# Fitting a minibinder to a surface of charges and hydrocarbon

How do you get a grip on a protein surface where greasy side chains sit right beside charged ones? Covering hydrocarbon is generally favorable, but stripping water from a charge is costly unless a partner takes its place. That is our problem today, and the target is a nucleotidyltransferase family protein from Sulfuricurvum sp.

Here is the target: MTKQDVLNYLSSHKEKFQKDFGINKIGLFGSFARDQATQYSDIDLVIEMNPKSLERRIAFKKQVESDLNRSSDVGYMSTLRSFIAKEVSKDIIYV

And here is our starting minibinder, 89 residues long: SIEKELAESIDEEGLELAKIYIEGLKTGDVEEIKQAYEIAKKHAHIPASNFVYNALEKVLANLDKKKFSENLVKNLLRSAKRVLEKYLQ

Co-folded model of the target and the binder:
């Protein structure tokens, strides 16, 4: 599974994610975004969701993991640690 | 110890709730911490939820205090997450 496979999946589901989970923005980062993913790499996603919901974020995470058969980390842009946000913002690919 | 007490109380509902709490503590987001607290409060008769309920009560009590509460909050969240992760193993 490549960076483009993940980006195509996210792009094609963008409207559904908005309707089902209230997600307004999705970014890919980490090893997939850098074309450095291995068979053990997690899919690293950052989202904006209004209102914020633990249950919806878990449901979205599970949907992505089921559809792509790969573990994921899903975080909010607003809560990325200052250090991590600075390094990550260079690599984020928004769909 | 609290880790020992949690390990001795194995229960499918407690395991699923612990996964929810670990996820809710992961981001550090205040709204998700409040939501995890409410879930834990509702299920406080379950050992894992009772642990999270008590831990997050302290976190929320200190959340608006920028001096001590920031470091205390980080340490409490990190400790709670570590205990729950051991419970799941």
């Amino acid at each position: 599974m490549t960076k483009q496979d993940v980006l195509n999946y996210l792009s094609s589901h963008k409207e559904k994610f908005q309707k089902d989970f209230g997600i307004n923005k999705i970014g890919l980062f980490g090893s997939f975004a850098r074309d450095q993913a291995t068979q053990y790499s997690d899919i690293d996603l950052v989202i904006e969701m209004n209102p914020k919901s633990l249950e919806r974020r878990i449901a979205f995470k599970k949907q992505v993991e089921s559809d792509l058969n790969r573990s994921s980390d899903v975080g909010y842009m607003s809560t990325l640690r200052s250090f991590i946000a600075k390094e990550v913002s260079k690599d984020i690919i928004y769909v | 110890s609290i880790e020992k007490e949690l390990a001795e109380s194995i229960d499918e509902e407690g395991l699923e709730l612990a996964k929810i709490y670990i996820e809710g503590l992961k981001t550090g987001d205040v709204e998700e911490i409040k939501q995890a607290y409410e879930i834990a409060k509702k299920h406080a008769h379950i050992p894992a939820s009772n642990f999270v309920y008590n831990a997050l009560e302290k976190v929320l009590a200190n959340l608006d205090k920028k001096k001590f509460s920031e470091n205390l909050v980080k340490n409490l969240l990190r400790s709670a997450k570590r205990v729950l992760e051991k419970y799941l193993q």

Every structure and every effect on binding that I describe is computed rather than measured.

At the start, the binder's helix 2 lays I20 against target I58, and pairs E23 with target R57 and K26 with target D73. In the following loop, D29 pairs with target K52. From helix 3, E32 reaches target R57 and Y76, while Q35 hydrogen-bonds to the target's backbone. A script chooses the mutations, always in the binder, and makes them on the best design so far, which I call the current lead.

## Step 1

We begin with E to D at position 23, K to L at 26 and I to T at 39. Predicted binding deteriorates sharply, so we keep the starting design.

Binder E23 and K26 both form salt bridges from helix 2, while I39, in helix 3, only grazes target E55. Aspartate keeps the charge but shortens the reach, and leucine cannot pair with target D73. Either could explain why the variant has no reliable placement on the target.

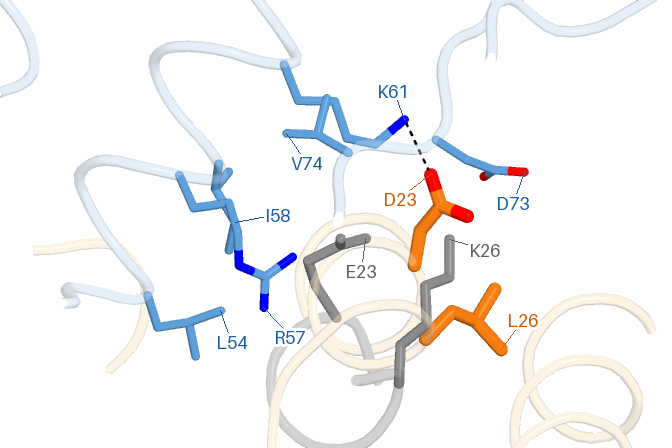
E to D at 23 and K to L at 26 near target R57, I58, K61 and D73, with old side chains gray, new ones orange and target residues blue. Each close-up shows one of several predicted models, with close polar atoms joined by dashes; the text goes by what most predictions agree on, which may be fewer bonds.

## Step 2

Next come G to M at position 24 and T to L at 27. Engineered into the current lead, they greatly loosen modelled binding.

Both original residues, in helix 2, brush the target: G24 at target L54 and R57, and T27 around target Y76. No convincing complex emerges afterward, perhaps because these light contacts leave too little room for larger side chains.

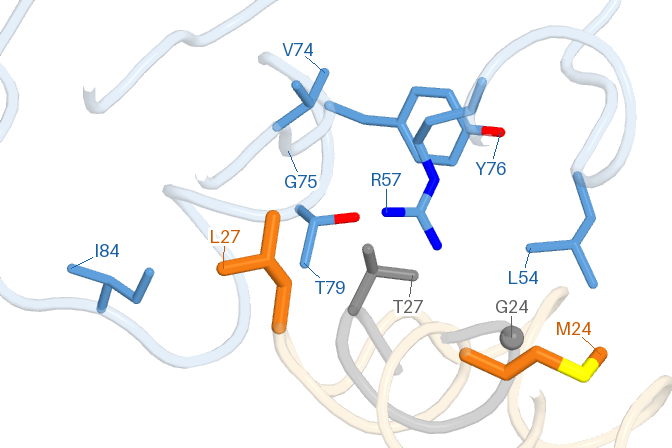
G to M at 24 and T to L at 27, with target L54, R57, Y76 and T79.

## Step 3

Now take I to M at position 20 and E to S at 23. Predicted affinity stands far below that of the current lead.

Besides its salt bridge, binder E23 makes a backbone hydrogen bond with target R57 and rests against target I58 and K61. Serine lacks both its charge and its length, while methionine reshapes the neighboring contact with target I58. Either may be why the binder finds no dependable position.

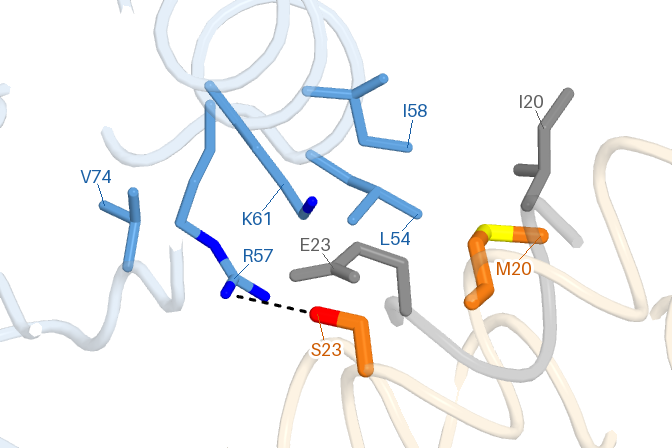
I to M at 20 and E to S at 23, with target R57, I58 and K61.

## Step 4

This variant carries K to P at position 26, A to W at 36 and I to L at 39. Its computed binding falls far short of the current lead's.

With no trustworthy complex to inspect, we reason from chemistry. Proline gives up the charge facing target D73 and may distort helix 2. In helix 3, tryptophan may crowd target L54, which the alanine only just reaches.

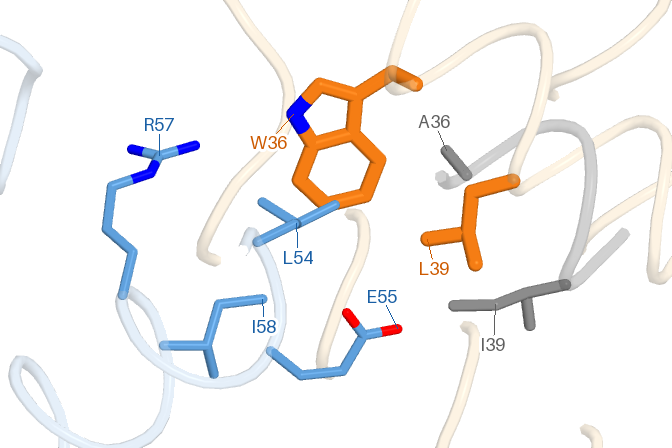
A to W at 36 and I to L at 39, with target L54, E55 and I58.

## Step 5

A quick look at E to D at position 23, E to D at 31 and I to V at 39: they seem to hurt predicted binding badly.

Every charge is conserved, yet the binder's placement becomes uncertain. Its E31 and I39 merely skim target K52 and E55, so I suspect the shorter reach at 23, though nothing here isolates it.

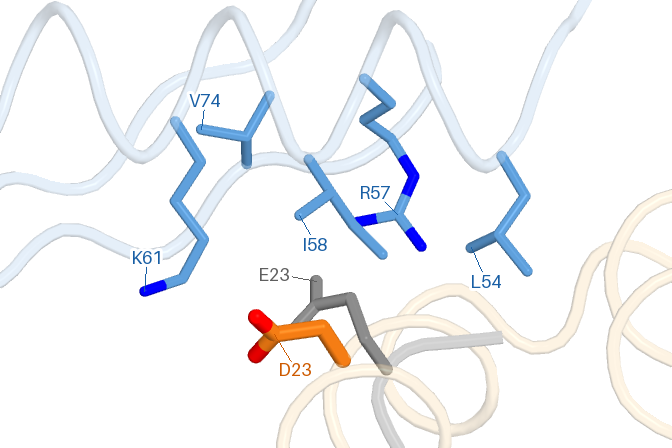
E to D at 23, with target R57, I58 and K61.

## Step 6

We assess I to V at position 20, E to S at 23 and A to E at 36. The binder is predicted to underperform the current lead by a wide margin.

Valine offers target I58 less surface, serine cannot form a salt bridge with target R57, and glutamate brings a charge near target L54. Any of these could account for the lack of a well-defined complex.

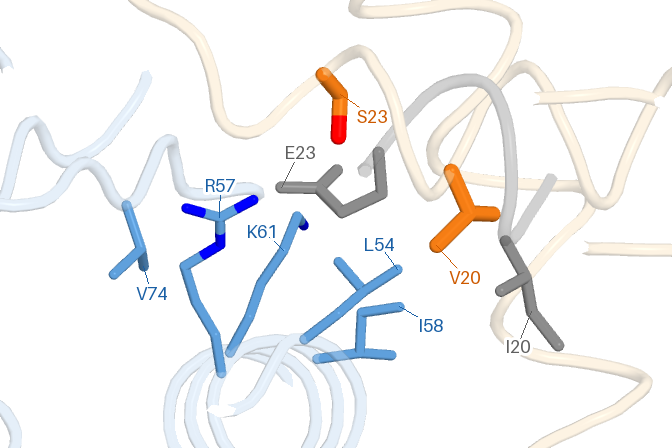
I to V at 20 and E to S at 23, with target L54, R57 and I58.

## Step 7

Now we have F to Y at position 51, K to D at 74 and R to Y at 78. Predicted binding improves, and all three carry forward into a new lead.

Position 51 lies in helix 4 and the others in helix 5, and none touches the target steadily, before or after. Elsewhere, binder T27 settles against target Y76. Shedding positive charge may suit a site rich in lysine and arginine, but the contacts give no direct explanation.

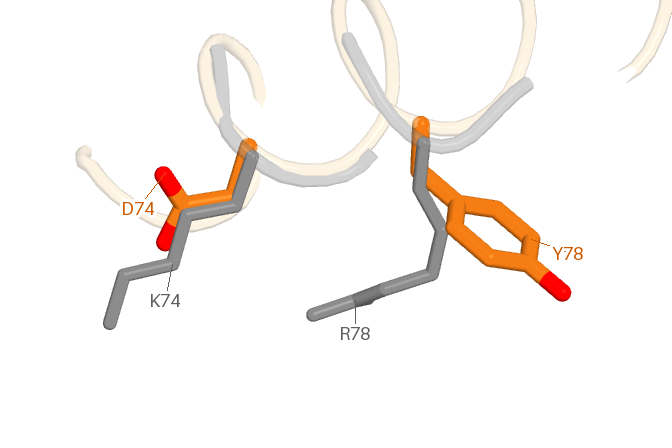
K to D at 74 and R to Y at 78, with no target residue close enough to draw.

## Step 8

Consider D to L at position 29, E to D at 32 and Q to N at 35. Built into the current lead, they loosen computed binding severely.

Leucine removes the loop's charge partner for target K52. The other mutations each trim a carbon from a helix 3 side chain, probably pulling its polar tip away from the target. The variant cannot be placed with any certainty.

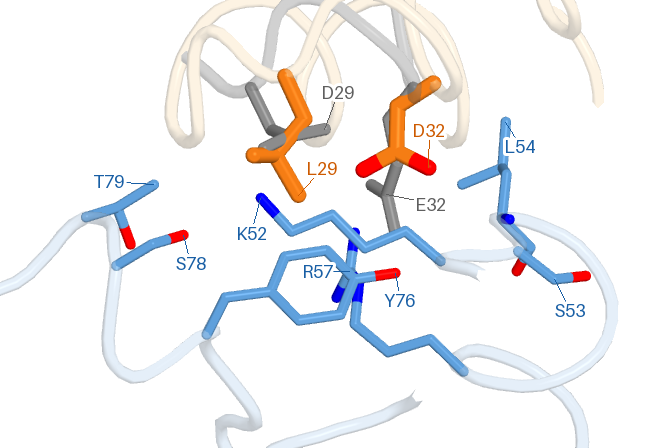
D to L at 29 and E to D at 32, overlaid on the earlier pose, with target K52, R57 and Y76.

## Step 9

Here we make E to R at position 32, Q to N at 35 and A to D at 36. Expected affinity lies far beneath the current lead's.

Binder E32 forms a salt bridge with target R57, hydrogen-bonds to target Y76 and leans on target L54. Arginine would set positive against positive, a plausible reason that no clear complex forms, although the other mutations may contribute.

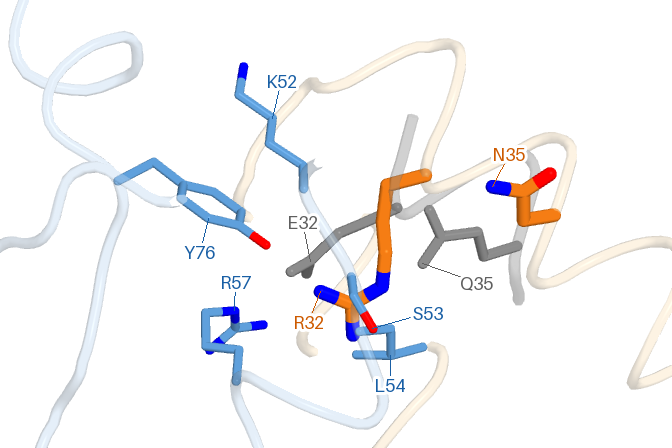
E to R at 32 and Q to N at 35, overlaid on the earlier pose, with target L54, R57 and Y76.

## Step 10

The next variant has E to G at position 31, E to K at 32 and Q to I at 35. Its modelled binding trails the current lead by a long way.

Glycine removes a side chain that lies against target K52, and lysine reverses the charge facing target R57. Isoleucine's side chain cannot hydrogen-bond to the backbone of target K52 and L54 as glutamine's does. The bound arrangement is left unresolved.

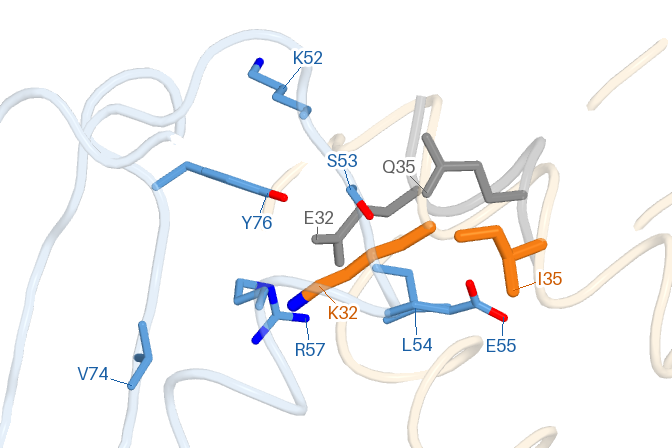
E to K at 32 and Q to I at 35, overlaid on the earlier pose, with target K52, L54 and R57.

## Step 11

A quick pass on I to K at position 10 and G to A at 24: the pair seems to help predicted binding, and both join the current lead.

Binder A24 now nestles against target L54, and binder Q35 gains packing there too, though E23 loses its packing against target R57. Alanine plausibly fills a small gap and steadies helix 2. Position 10, in a loop, makes no lasting target contact, but we cannot rule out its contribution.

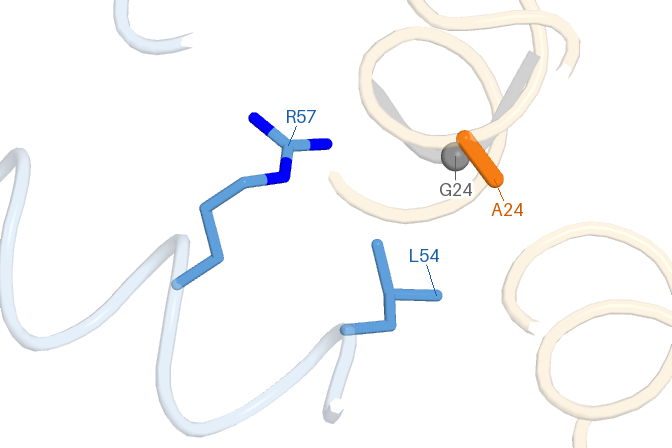
G to A at 24, with target L54 and R57.

## Step 12

We test E to P at position 12, Y to Q at 21 and A to V at 80. In the prediction, this binder does far worse than the current lead.

None of these positions, in helices 2 and 5, holds a target contact before or after. Yet binder K26 loses its salt bridge to target D73, while binder T27 gains a backbone hydrogen bond with target T79. Altered packing within the binder may be shifting its binding face.

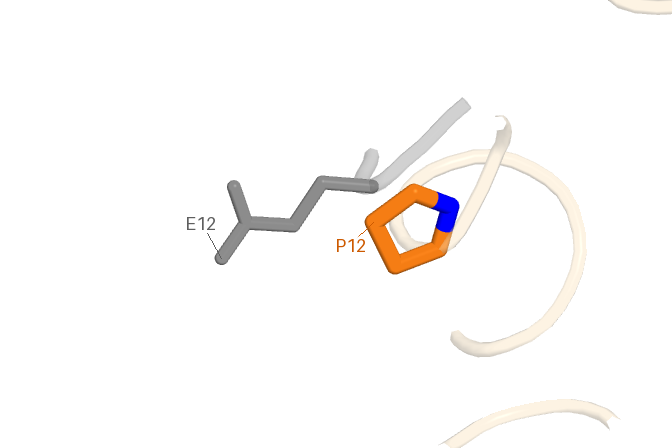
E to P at 12, with no target residue near enough to show.

## Step 13

Now come I to V at position 20, A to M at 24 and E to L at 32. Computed binding deteriorates greatly.

In the current lead, all three residues touch target L54. The variant sits differently, and none of them keeps a steady contact. Methionine may be too large, and leucine offers nothing to the charge of target R57 or the hydroxyl of target Y76.

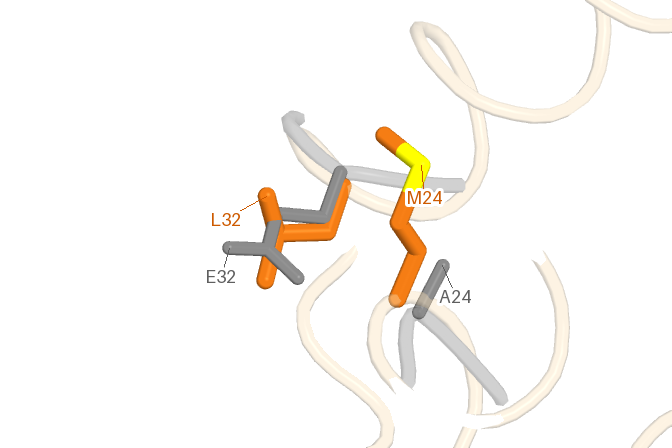
A to M at 24 and E to L at 32, with the old binder overlaid on the new pose and no target residue within drawing range.

## Step 14

Take I to M at position 20, E to K at 23 and A to L at 24. Introduced into the current lead, they are expected to loosen binding drastically.

This stretch of helix 2 normally meets target L54, R57, I58 and K61. Now the binding arrangement changes and all three positions disengage. Repulsion of the new lysine and crowding by leucine are both reasonable suspects.

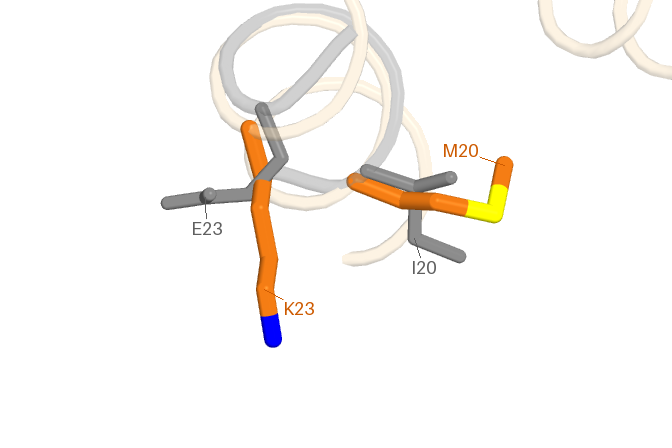
I to M at 20 and E to K at 23, with the old binder overlaid on the new pose and no target residue close enough to draw.

## Step 15

We turn to I to E at position 20, A to I at 24 and E to Q at 31. Modelled affinity stands far below the current lead's.

Glutamate puts a charge where isoleucine covers target L54 and I58. Position 24 gains branched bulk, and position 31 loses its charge beside target K52. No credible complex remains to tell us which matters most.

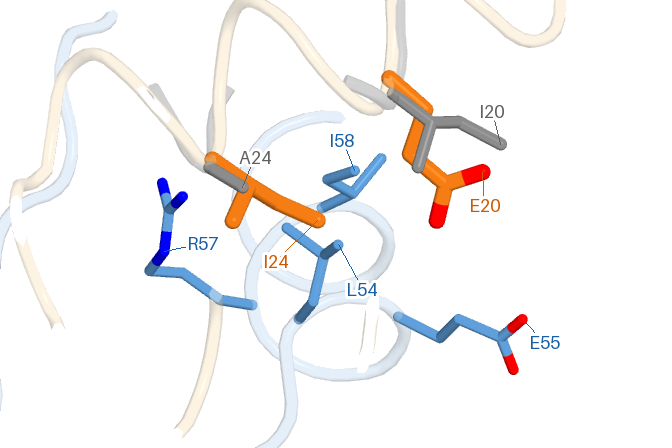
I to E at 20 and A to I at 24, overlaid on the earlier pose, with target L54 and I58.

## Step 16

This variant combines K to N at position 26, E to F at 32 and Q to I at 35. Its predicted binding heavily underperforms the current lead.

The side chains that pair with target D73 and R57 are gone, as is the amide that bonds to the target's backbone. The binder has no settled position, which suggests that extra hydrophobic surface cannot replace those polar partners.

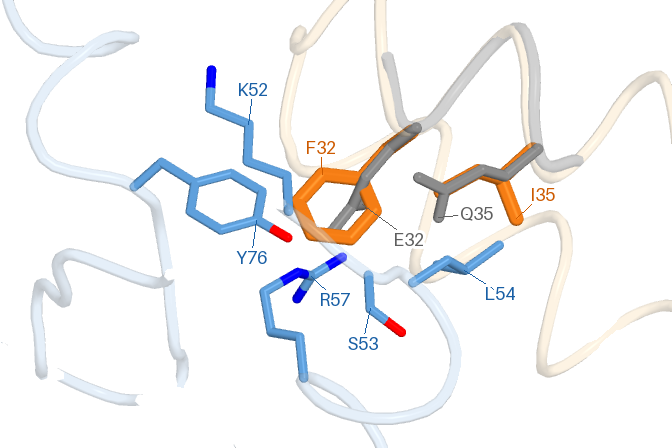
E to F at 32 and Q to I at 35, overlaid on the earlier pose, with target L54, R57 and Y76.

## Step 17

A brief look at V to I at position 59, N to F at 62 and L to K at 72: together they seem neutral for predicted binding, and the current lead stays.

These positions in helices 4 and 5 have no steady target contact in either design, which may be why such different chemistry is tolerated.

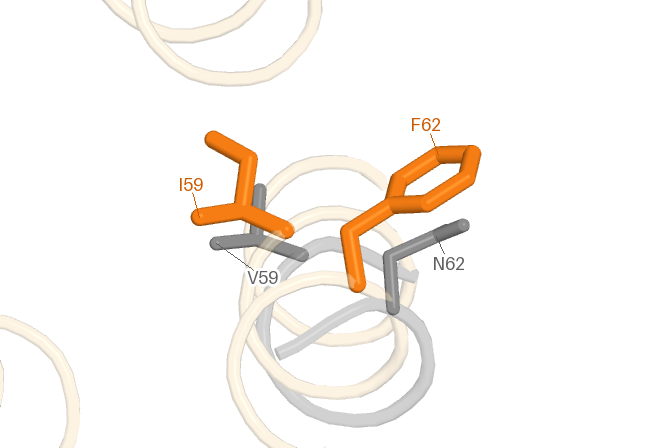
V to I at 59 and N to F at 62, with no target residue near enough to show.

## Step 18

We assess V to A at position 52, V to I at 59 and K to N at 67. The binder is predicted to outperform the current lead, so all three are kept.

Positions 52 and 59 sit in helix 4 and position 67 in a loop. None engages the target steadily before or after, so their contacts do not explain the gain.

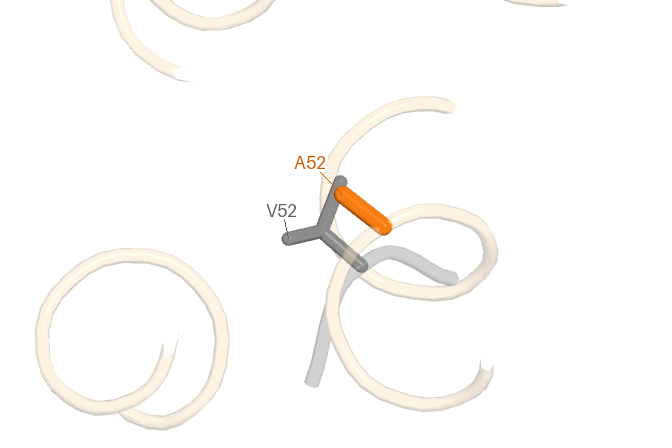
V to A at 52, with no target residue within drawing range.

## What this target wants

The best design carries the mutations of steps 7, 11 and 18, and its predicted binding is far better than the starting design's.

Its sequence is: SIEKELAESKDEEGLELAKIYIEALKTGDVEEIKQAYEIAKKHAHIPASNYAYNALEKILANLDKKNFSENLVDNLLYSAKRVLEKYLQ

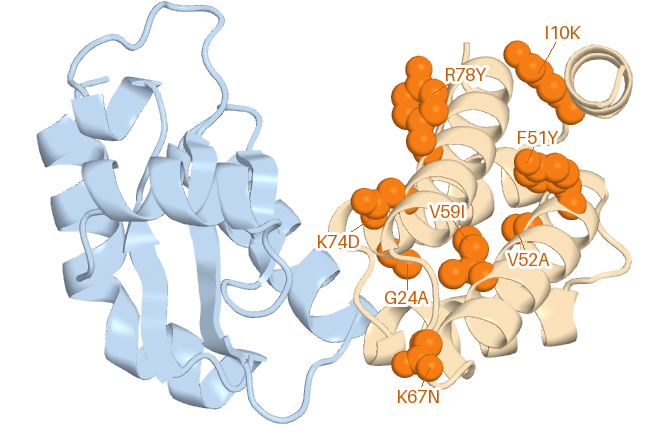
The final complex, with the target pale blue, the binder pale orange and side chains that differ from the start as orange spheres.

In this confidently modelled interface, the predictions favor glutamates at binder positions 23 and 32, both paired with target R57, with E32 also hydrogen-bonding to target Y76. Around them, binder K26 pairs with target D73, D29 with target K52 and, in the final complex, D74 with target R81. Binder Q35 supplies an amide for the target's backbone, and E31 rests against target K52.

For packing, they favor a close fit: isoleucine at 20 over target L54 and I58, a small alanine at 24 against target L54, and threonine at 27 against target R57 and Y76.

They disfavor variants that shorten, neutralize or reverse the central glutamates, put bulk at 24, or place proline in helix 2. Those mutations always come with others, so each lesson is an inference. Overall, the predictions favor meeting this target's charges with partners of sufficient reach, and covering its hydrocarbon without crowding it.